Sequence edits to a minibinder against a bacterial metal sensitive transcriptional repressor

The target is a metal sensitive transcriptional repressor from bacteria.

Target sequence: MPNTSTQKEVLNRLRNVKGHVAGIERMVGENAPCKDVLLQLLAIRSSIEKIGIFILENNAAECLISDSIPPEEKEKVNQLVKDIVAFLK

Starting binder sequence: SEEKRQALIAELRRLAAEGPARYRRQVRDAIPLIESKEASDEDIRRFEESVRRLPGAQVFYWLLLALIEKYAPDEKAKEFARRAKLRL

The predicted pose of the binder on its target:
């Protein structure tokens, strides 16, 4: 993660997902209706995708490119991802 | 919304023409799946082939698939994207 603010937000969102998973574990152990469990699992998937979008929006070139590339090309990749990620928010 | 879909198509056309060379083919080949009201099997195959050529690019594939799933007007394209995302 390139900065402390991004890392902190990702950890916070991951912590929320952990709590949500624990809640689903409890639901299954208490024999909750399967429809309710499935809906909660879909909500978790959505939450994880949003975390991924957040990471990409703030770290695109680092996430997408393993090679060393010129700073100008790195910035073009970062901007490409920001431009199209806006359509997913 | 249709306005956002058209704005996305315009942005993708700009990126396919002027964006980073590394991703131009994949961006270009995603456009028909988002634009067409009747996505063809050929358009889907072409997109799949172009993403296969992008080494280490599963995260970028996911991003394009997310856009297709959200904005494609055609259900075949949406279902393709939904299924493809699950396989990543």
């Amino acid at each position: 993660m390139p900065n402390t603010s991004t890392q902190k937000e990702v950890l916070n969102r991951l912590r929320n997902v952990k709590g949500h998973v624990a809640g689903i574990e409890r639901m299954v152990g208490e024999n909750a209706p399967c429809k309710d469990v499935l809906l909660q699992l879909l909500a978790i998937r959505s939450s994880i995708e949003k975390i991924g979008i957040f990471i990409l929006e703030n770290n695109a070139a680092e996430c997408l490119i393993s090679d060393s590339i010129p700073p100008e090309e790195k910035e073009k990749v970062n901007q490409l991802v920001k431009d199209i990620v806006a359509f997913l928010k | 919304s249709e306005e956002k879909r058209q704005a996305l198509i315009a942005e993708l056309r700009r990126l396919a023409a002027e964006g980073p060379a590394r991703y131009r083919r994949q961006v270009r080949d995603a456009i028909p799946l988002i634009e067409s009201k009747e996505a063809s099997d050929e358009d889907i195959r072409r997109f799949e082939e172009s993403v296969r050529r992008l080494p280490g690019a599963q995260v970028f594939y996911w991003l394009l698939l997310a856009l297709i799933e959200k904005y494609a007007p055609d259900e075949k394209a949406k279902e393709f994207a939904r299924r493809a995302k699950l396989r990543l």

All structures and effects on binding described here are computational predictions, not measurements.

Design 1 applies R14H/A66E to the starting binder, which is the first working design. Binder R14, in helix 1, forms a salt bridge with target D83, and A66, in helix 4, rests against target L88. The modelled interaction is essentially unchanged, and the edits are not kept. H14 has no steady partner, while E66 still touches L88 but sits near the like-charged target E49, which loses its contacts with binder W62 and K85. A new salt bridge from binder R22 to target D67 may offset these losses.

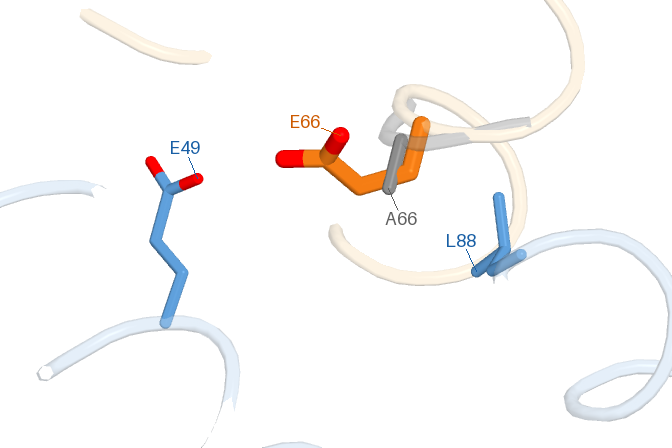
A66E beside target E49 and L88, with the old side chain in gray, the new one in orange and target residues in blue. Here and below, any dashes link polar atoms that lie close in one sampled model; only those that persist from model to model count as bonds in the text.

Design 2 makes K4F/E11N in helix 1. K4 grazes target F87 and K89, and E11 lies against target F87 and the similarly charged D83. The pair is predicted to be tolerated, without benefit, and the working design stays. F4 only brushes F87, and N11 keeps F87 but leaves D83. Any relief of repulsion may be balanced by lost packing, including that of binder L63 on target V85.

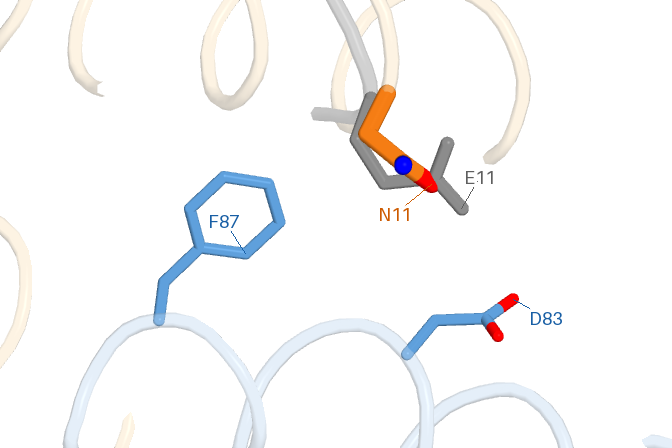
E11N with target D83 and F87.

Design 3 carries A7V/F60Y. A7, in helix 1, touches target F87, and F60, in helix 4, contacts target L64 and L80. It underperforms in silico and is set aside. V7 still meets F87, but Y60 retains only L80, and binder Y23, L63 and K85 lose target L80, V85 and E49, respectively. A hydroxyl may suit this leucine surface poorly, although the bulkier valine could also contribute.

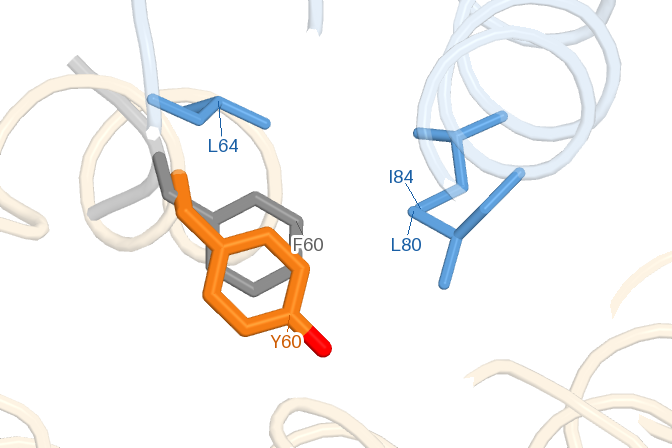
F60Y among target L64, L80 and I84.

Design 4 introduces I44M/A66K. I44, in helix 3, has no steady target contact, whereas A66 touches target L88. The modelled interaction gets stronger, and this becomes the working design. M44 remains off the interface. K66 keeps L88 and forms a salt bridge with target E49, which binder K85 gives up. Lysine plausibly suits the site by offering a hydrocarbon stem to the leucine and a positive tip to the glutamate, though its effect is not separated from that of I44M.

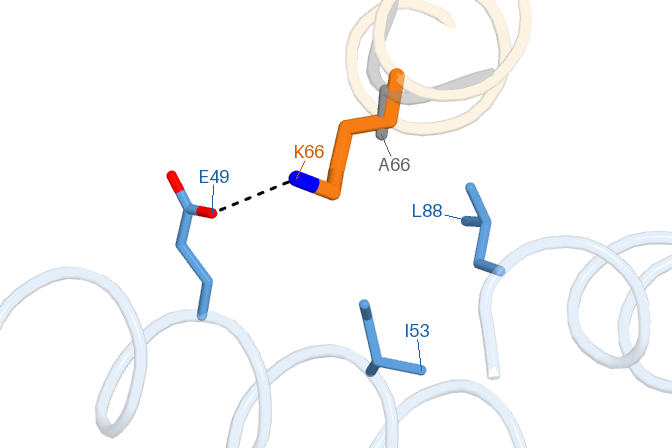
A66K with target E49, I53 and L88.

Design 5 adds K4R/V59A. K4 makes only glancing contact with target F87 and K89, and V59, in helix 4, lies against target L56 and L64. The pair is predicted to be advantageous and is carried forward. R4 packs against F87 and hydrogen bonds to the backbone of target A86. A59 keeps only L56, which binder L63 now also reaches. Arginine may anchor helix 1 near the target's C terminus, and alanine may let helix 4 settle differently; either could account for the gain.

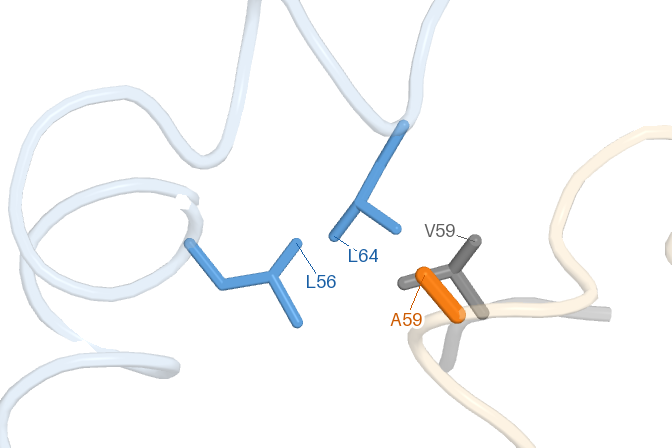
V59A beside target L56 and L64.

Design 6 contains L12K/R22N. L12, in helix 1, grazes target I84. In the working design, R22 of helix 2 contacts target I65 and forms salt bridges with D67 and E73. The modelled interaction gets much weaker, and both edits are dropped. The binder cannot be placed reliably, so its new contacts are unknown. Lysine may put a charge in a nonpolar environment, and the short, neutral asparagine cannot reproduce the salt bridges.

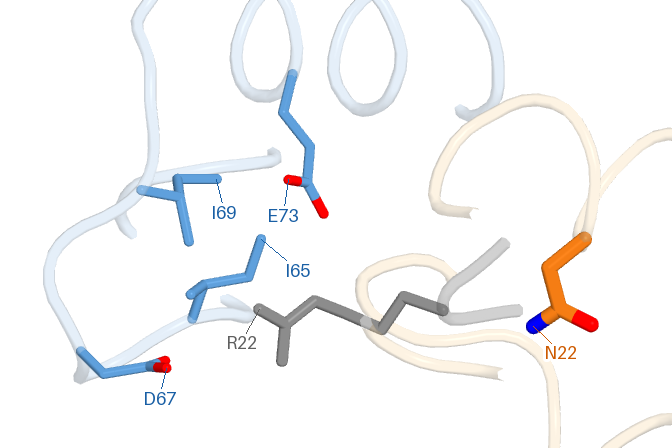
R22N, overlaid on the working design's pose, with target I65, D67, I69 and E73.

Design 7 makes R4Y/L64W. R4 contacts target F87 and the A86 backbone, while binder L64, in helix 4, lightly touches target I84. The combination is predicted to be severely damaging and is discarded. No dependable bound arrangement emerges. Loss of the arginine hydrogen bond and crowding of the binder's helices by tryptophan are both possible causes, but there are no contacts from which to judge.

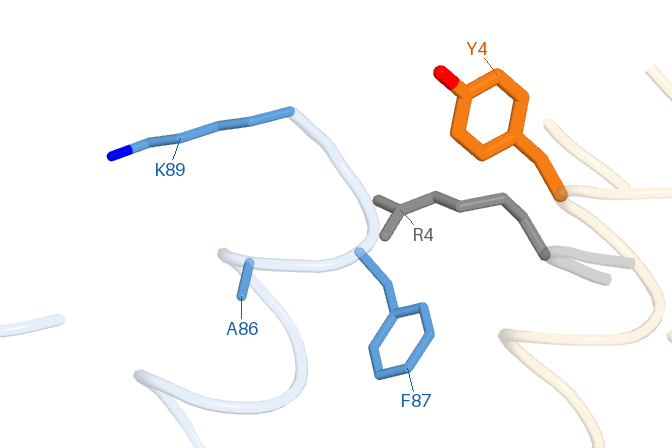
R4Y near target A86, F87 and K89.

Design 8 carries L8V/Y23F. L8, in helix 1, rests on target F87, and Y23, in helix 2, on target V77 and L80. In silico it performs on a par with the working design, which is retained. V8 preserves the F87 contact, and F23 adds target L64 to its partners. Binder R4 also gains a hydrogen bond to the F87 backbone, and L63 reaches target V81. These conservative edits seem to preserve the nonpolar fit, but the added contacts bring no evident benefit.

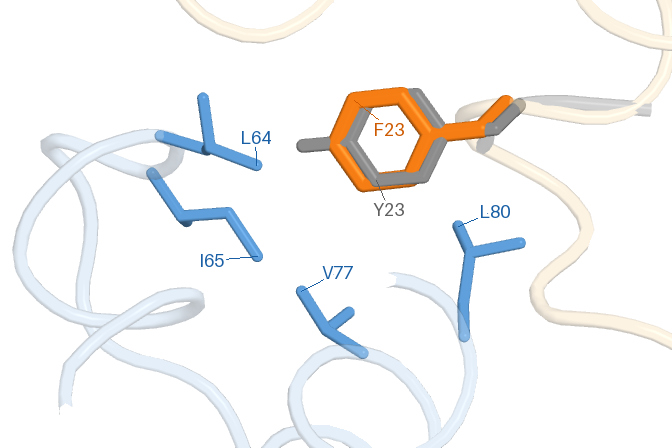
Y23F with target L64, I65, V77 and L80.

Design 9 introduces L8R/L64F, where binder L8 touches target F87 and binder L64 skims target I84. The modelled interaction gets weaker, so the edits are not kept. R8 still meets F87, and F64 packs more fully on I84. Binder R4 shifts its backbone hydrogen bond from target A86 to K89, and binder L12 and A21 gain contacts, but A7 loses target F87 and R14 its salt bridge with target D83. The larger side chains may push helix 1 into a less favorable position.

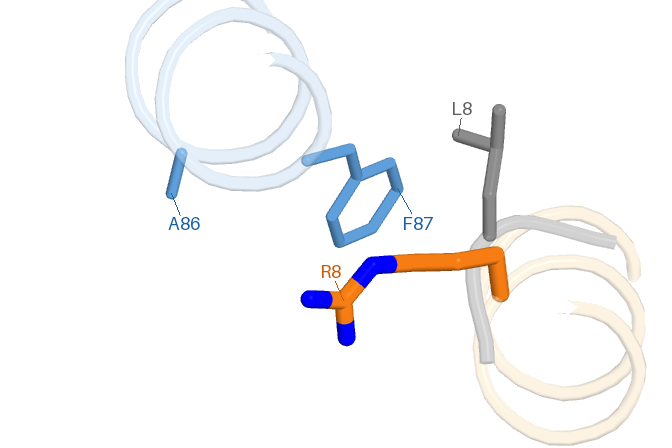
L8R beside target A86 and F87.

Design 10 places L67F/K70S in helix 4. L67 lies against target I84 and L88, and K70 hydrogen bonds to the backbone of target F87. It underperforms in silico by a wide margin and is dropped. F67 keeps both partners, but S70 loses the hydrogen bond and only grazes L88. Despite some new contacts elsewhere, binder Y23, A59 and K66 lose target L80, L56 and I53, respectively. Such distant losses suggest that the ring displaces the helix, though the shortened side chain at 70 may share responsibility.

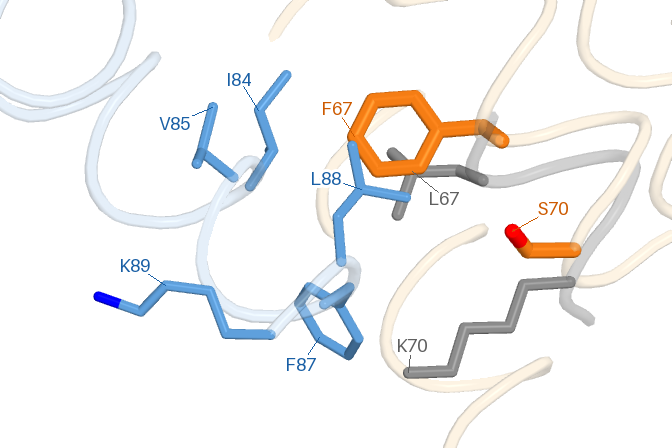
L67F and K70S with target I84, V85, F87 and L88.

Design 11 makes R22P/L67A. R22 engages target I65, D67 and E73, and L67 contacts target I84 and L88. The edits are predicted to be damaging, and the working design stands. P22 merely brushes target I69, and A67 scarcely reaches L88. The missing salt bridges and nonpolar packing probably outweigh the contacts gained by binder R4, E11 and Y23.

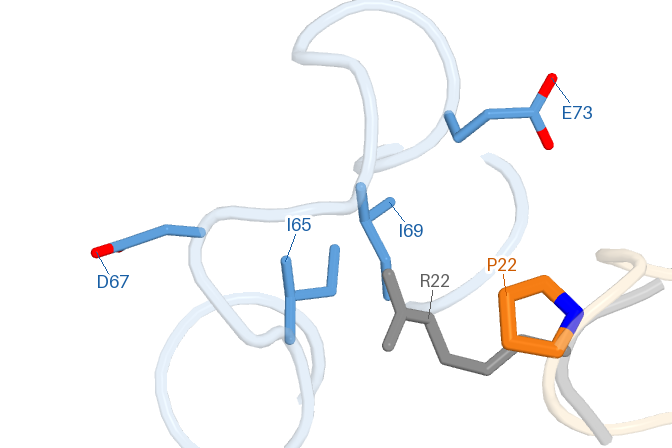
R22P near target I65, D67, I69 and E73.

Design 12 carries L8E/F60Y. L8 sits against target F87, and F60 against target L64 and L80. The result is a weaker modelled interaction, and neither edit is retained. Both new residues keep the old partners, and binder R22 loses target I65 while R4, Y23 and L63 gain contacts, so the contacts offer no clear explanation. One possibility is the cost of removing water from a carboxylate or hydroxyl placed against nonpolar side chains.

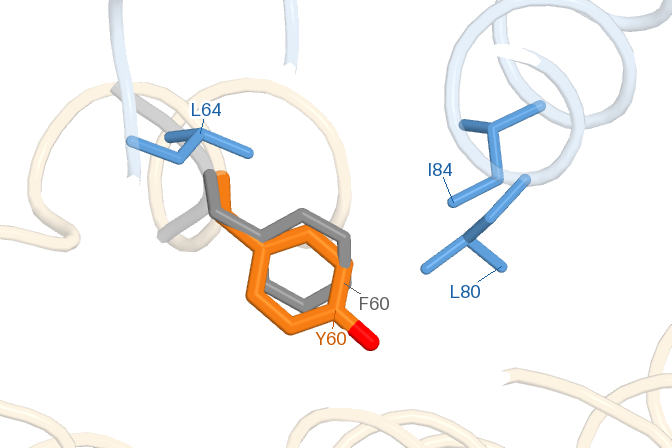
F60Y with target L64, L80 and I84.

Design 13 contains S50A/Y71F. S50, in helix 3, has no steady target partner, while Y71, in helix 4, packs against target F87 and hydrogen bonds to its backbone. The modelled interaction holds level, and the working design is unchanged. A50 stays off the interface, and F71 keeps the packing without the hydrogen bond, suggesting that this hydroxyl is dispensable.

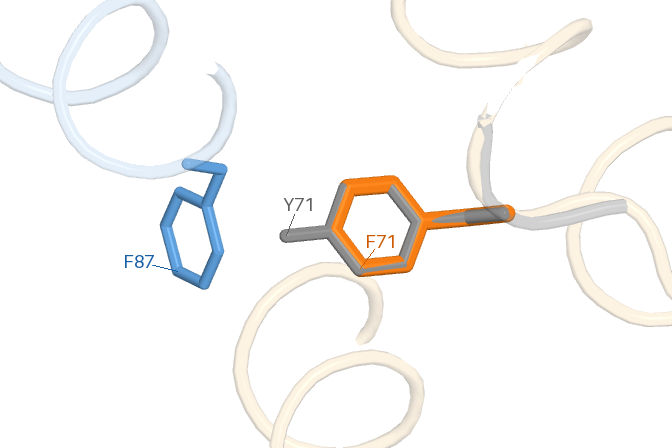
Y71F beside target F87.

Design 14 introduces L15H/Y23F. L15, in helix 1, touches target L80, and Y23 touches target V77 and L80. It outperforms the working design in silico and replaces it. H15 keeps L80 and adds a hydrogen bond to target D83, while F23 extends its contacts to target L64 and I65. In binder helix 2, A21 gains a backbone hydrogen bond to target E73 and V27 reaches L80, although R24 approaches the like-charged target K76. Histidine appears well suited to a boundary between nonpolar and acidic surface. Y23F gives no gain alongside L8V, which points toward H15 or the combination, but neither edit is tested alone.

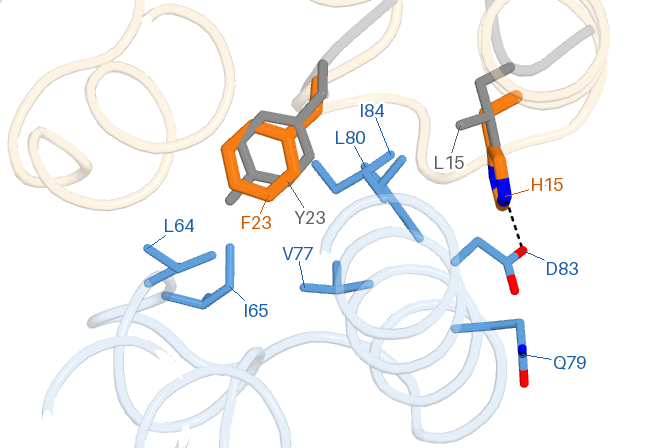
L15H and Y23F with target L64, I65, V77, L80 and D83.

Design 15 makes E11N/K70M. E11 contacts target F87 and the like-charged D83, and K70 hydrogen bonds to the F87 backbone. Predicted to be tolerated but no better, the pair is not carried forward. N11 keeps both partners and hydrogen bonds to D83, while M70 trades the backbone bond for packing on target L88. Binder R4, E18 and F60 gain contacts, and L63 loses target V85. These exchanges may roughly cancel, and the lysine hydrogen bond appears replaceable in this setting.

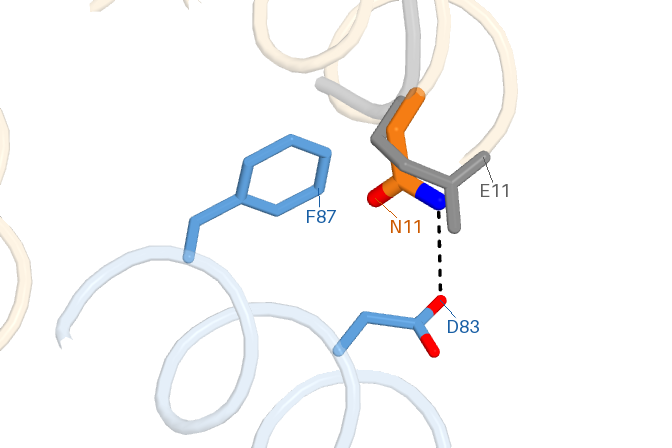
E11N beside target D83 and F87.

Design 16 carries P20V/W62I. P20, in the loop between helices 1 and 2, nestles against target K76, V77 and L80, and W62, in helix 4, covers target E49, I53 and L56. The modelled interaction gets far weaker, and the edits are discarded. The complex is too uncertain for contacts to be assigned. Replacing proline may loosen the loop, and isoleucine probably cannot span the surface that tryptophan covers.

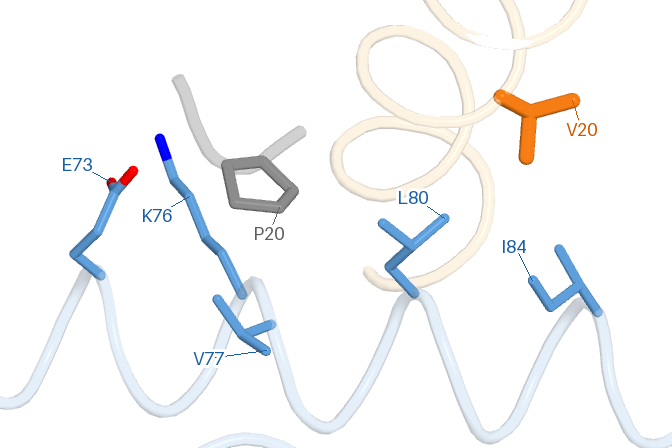
P20V, overlaid on the working design's pose, with target K76, V77 and L80.

Design 17 contains H15I/F60L. H15 touches target L80 and hydrogen bonds to D83, and F60 lies on target L64 and L80. It underperforms in silico and is not kept. I15 retains L80 but cannot form the hydrogen bond, and L60 only skims target L64, L80 and I84. Binder A21 and V27 also lose their contacts, and R24 moves away from target K76. The missing polar bond, the looser fit at position 60, or both may be responsible.

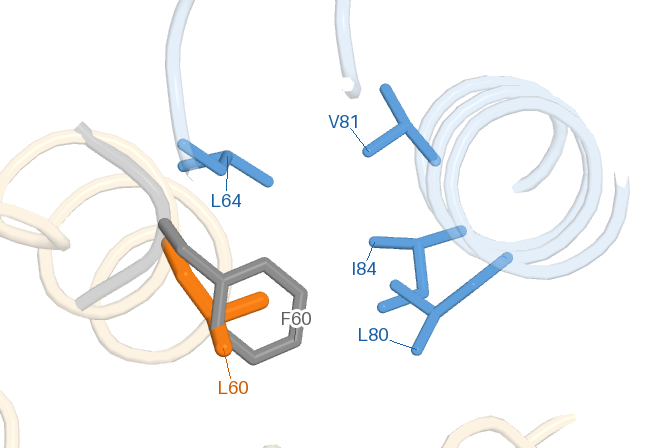
F60L among target L64, L80, V81 and I84.

The best binder overall is design 14, which carries K4R/L15H/Y23F/I44M/V59A/A66K. It far outperforms the starting binder in silico, and its interface is predicted with confidence.

Final binder sequence: SEERRQALIAELRRHAAEGPARFRRQVRDAIPLIESKEASDEDMRRFEESVRRLPGAQAFYWLLLKLIEKYAPDEKAKEFARRAKLRL

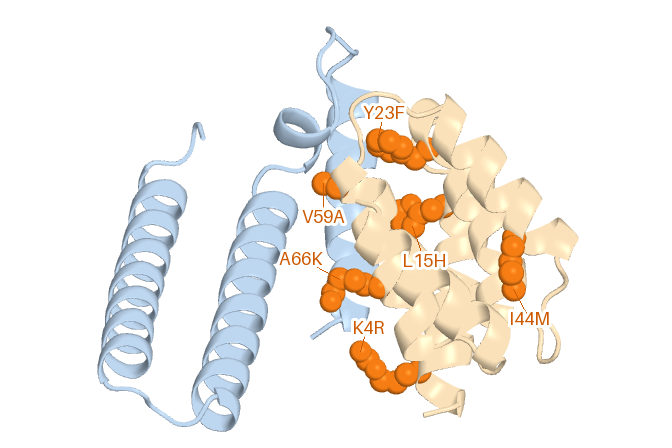
The final complex, with the target in pale blue, the binder in pale orange and side chains that differ from the start as orange spheres.

The predictions favor a binder that covers the target's nonpolar helical surface and supplies polar partners along its edges, although paired edits leave each position's role an inference. The nonpolar contact rests on binder P20, F23 and F60 around target L80, on W62 over target I53 and L56, and on L63 and L67 along target I84, V85 and L88. Target F87 is best met by a nonpolar residue at binder position 8, with either tyrosine or phenylalanine at 71. At the edges, the favored designs place R4 by the target's C-terminal backbone, H15 by target D83, R22 by target D67 and K66 by target E49. Alanine suffices at binder position 59, and positions 11 and 14 allow some variation.

The predictions argue against combinations that put a charge at binder position 8 or 12, replace F60 with tyrosine or leucine, enlarge binder L64 to an aromatic residue, or make L67 much larger or smaller. Designs that give up P20, R22 or W62, or that carry tyrosine at 4 or serine at 70, are likewise disfavored.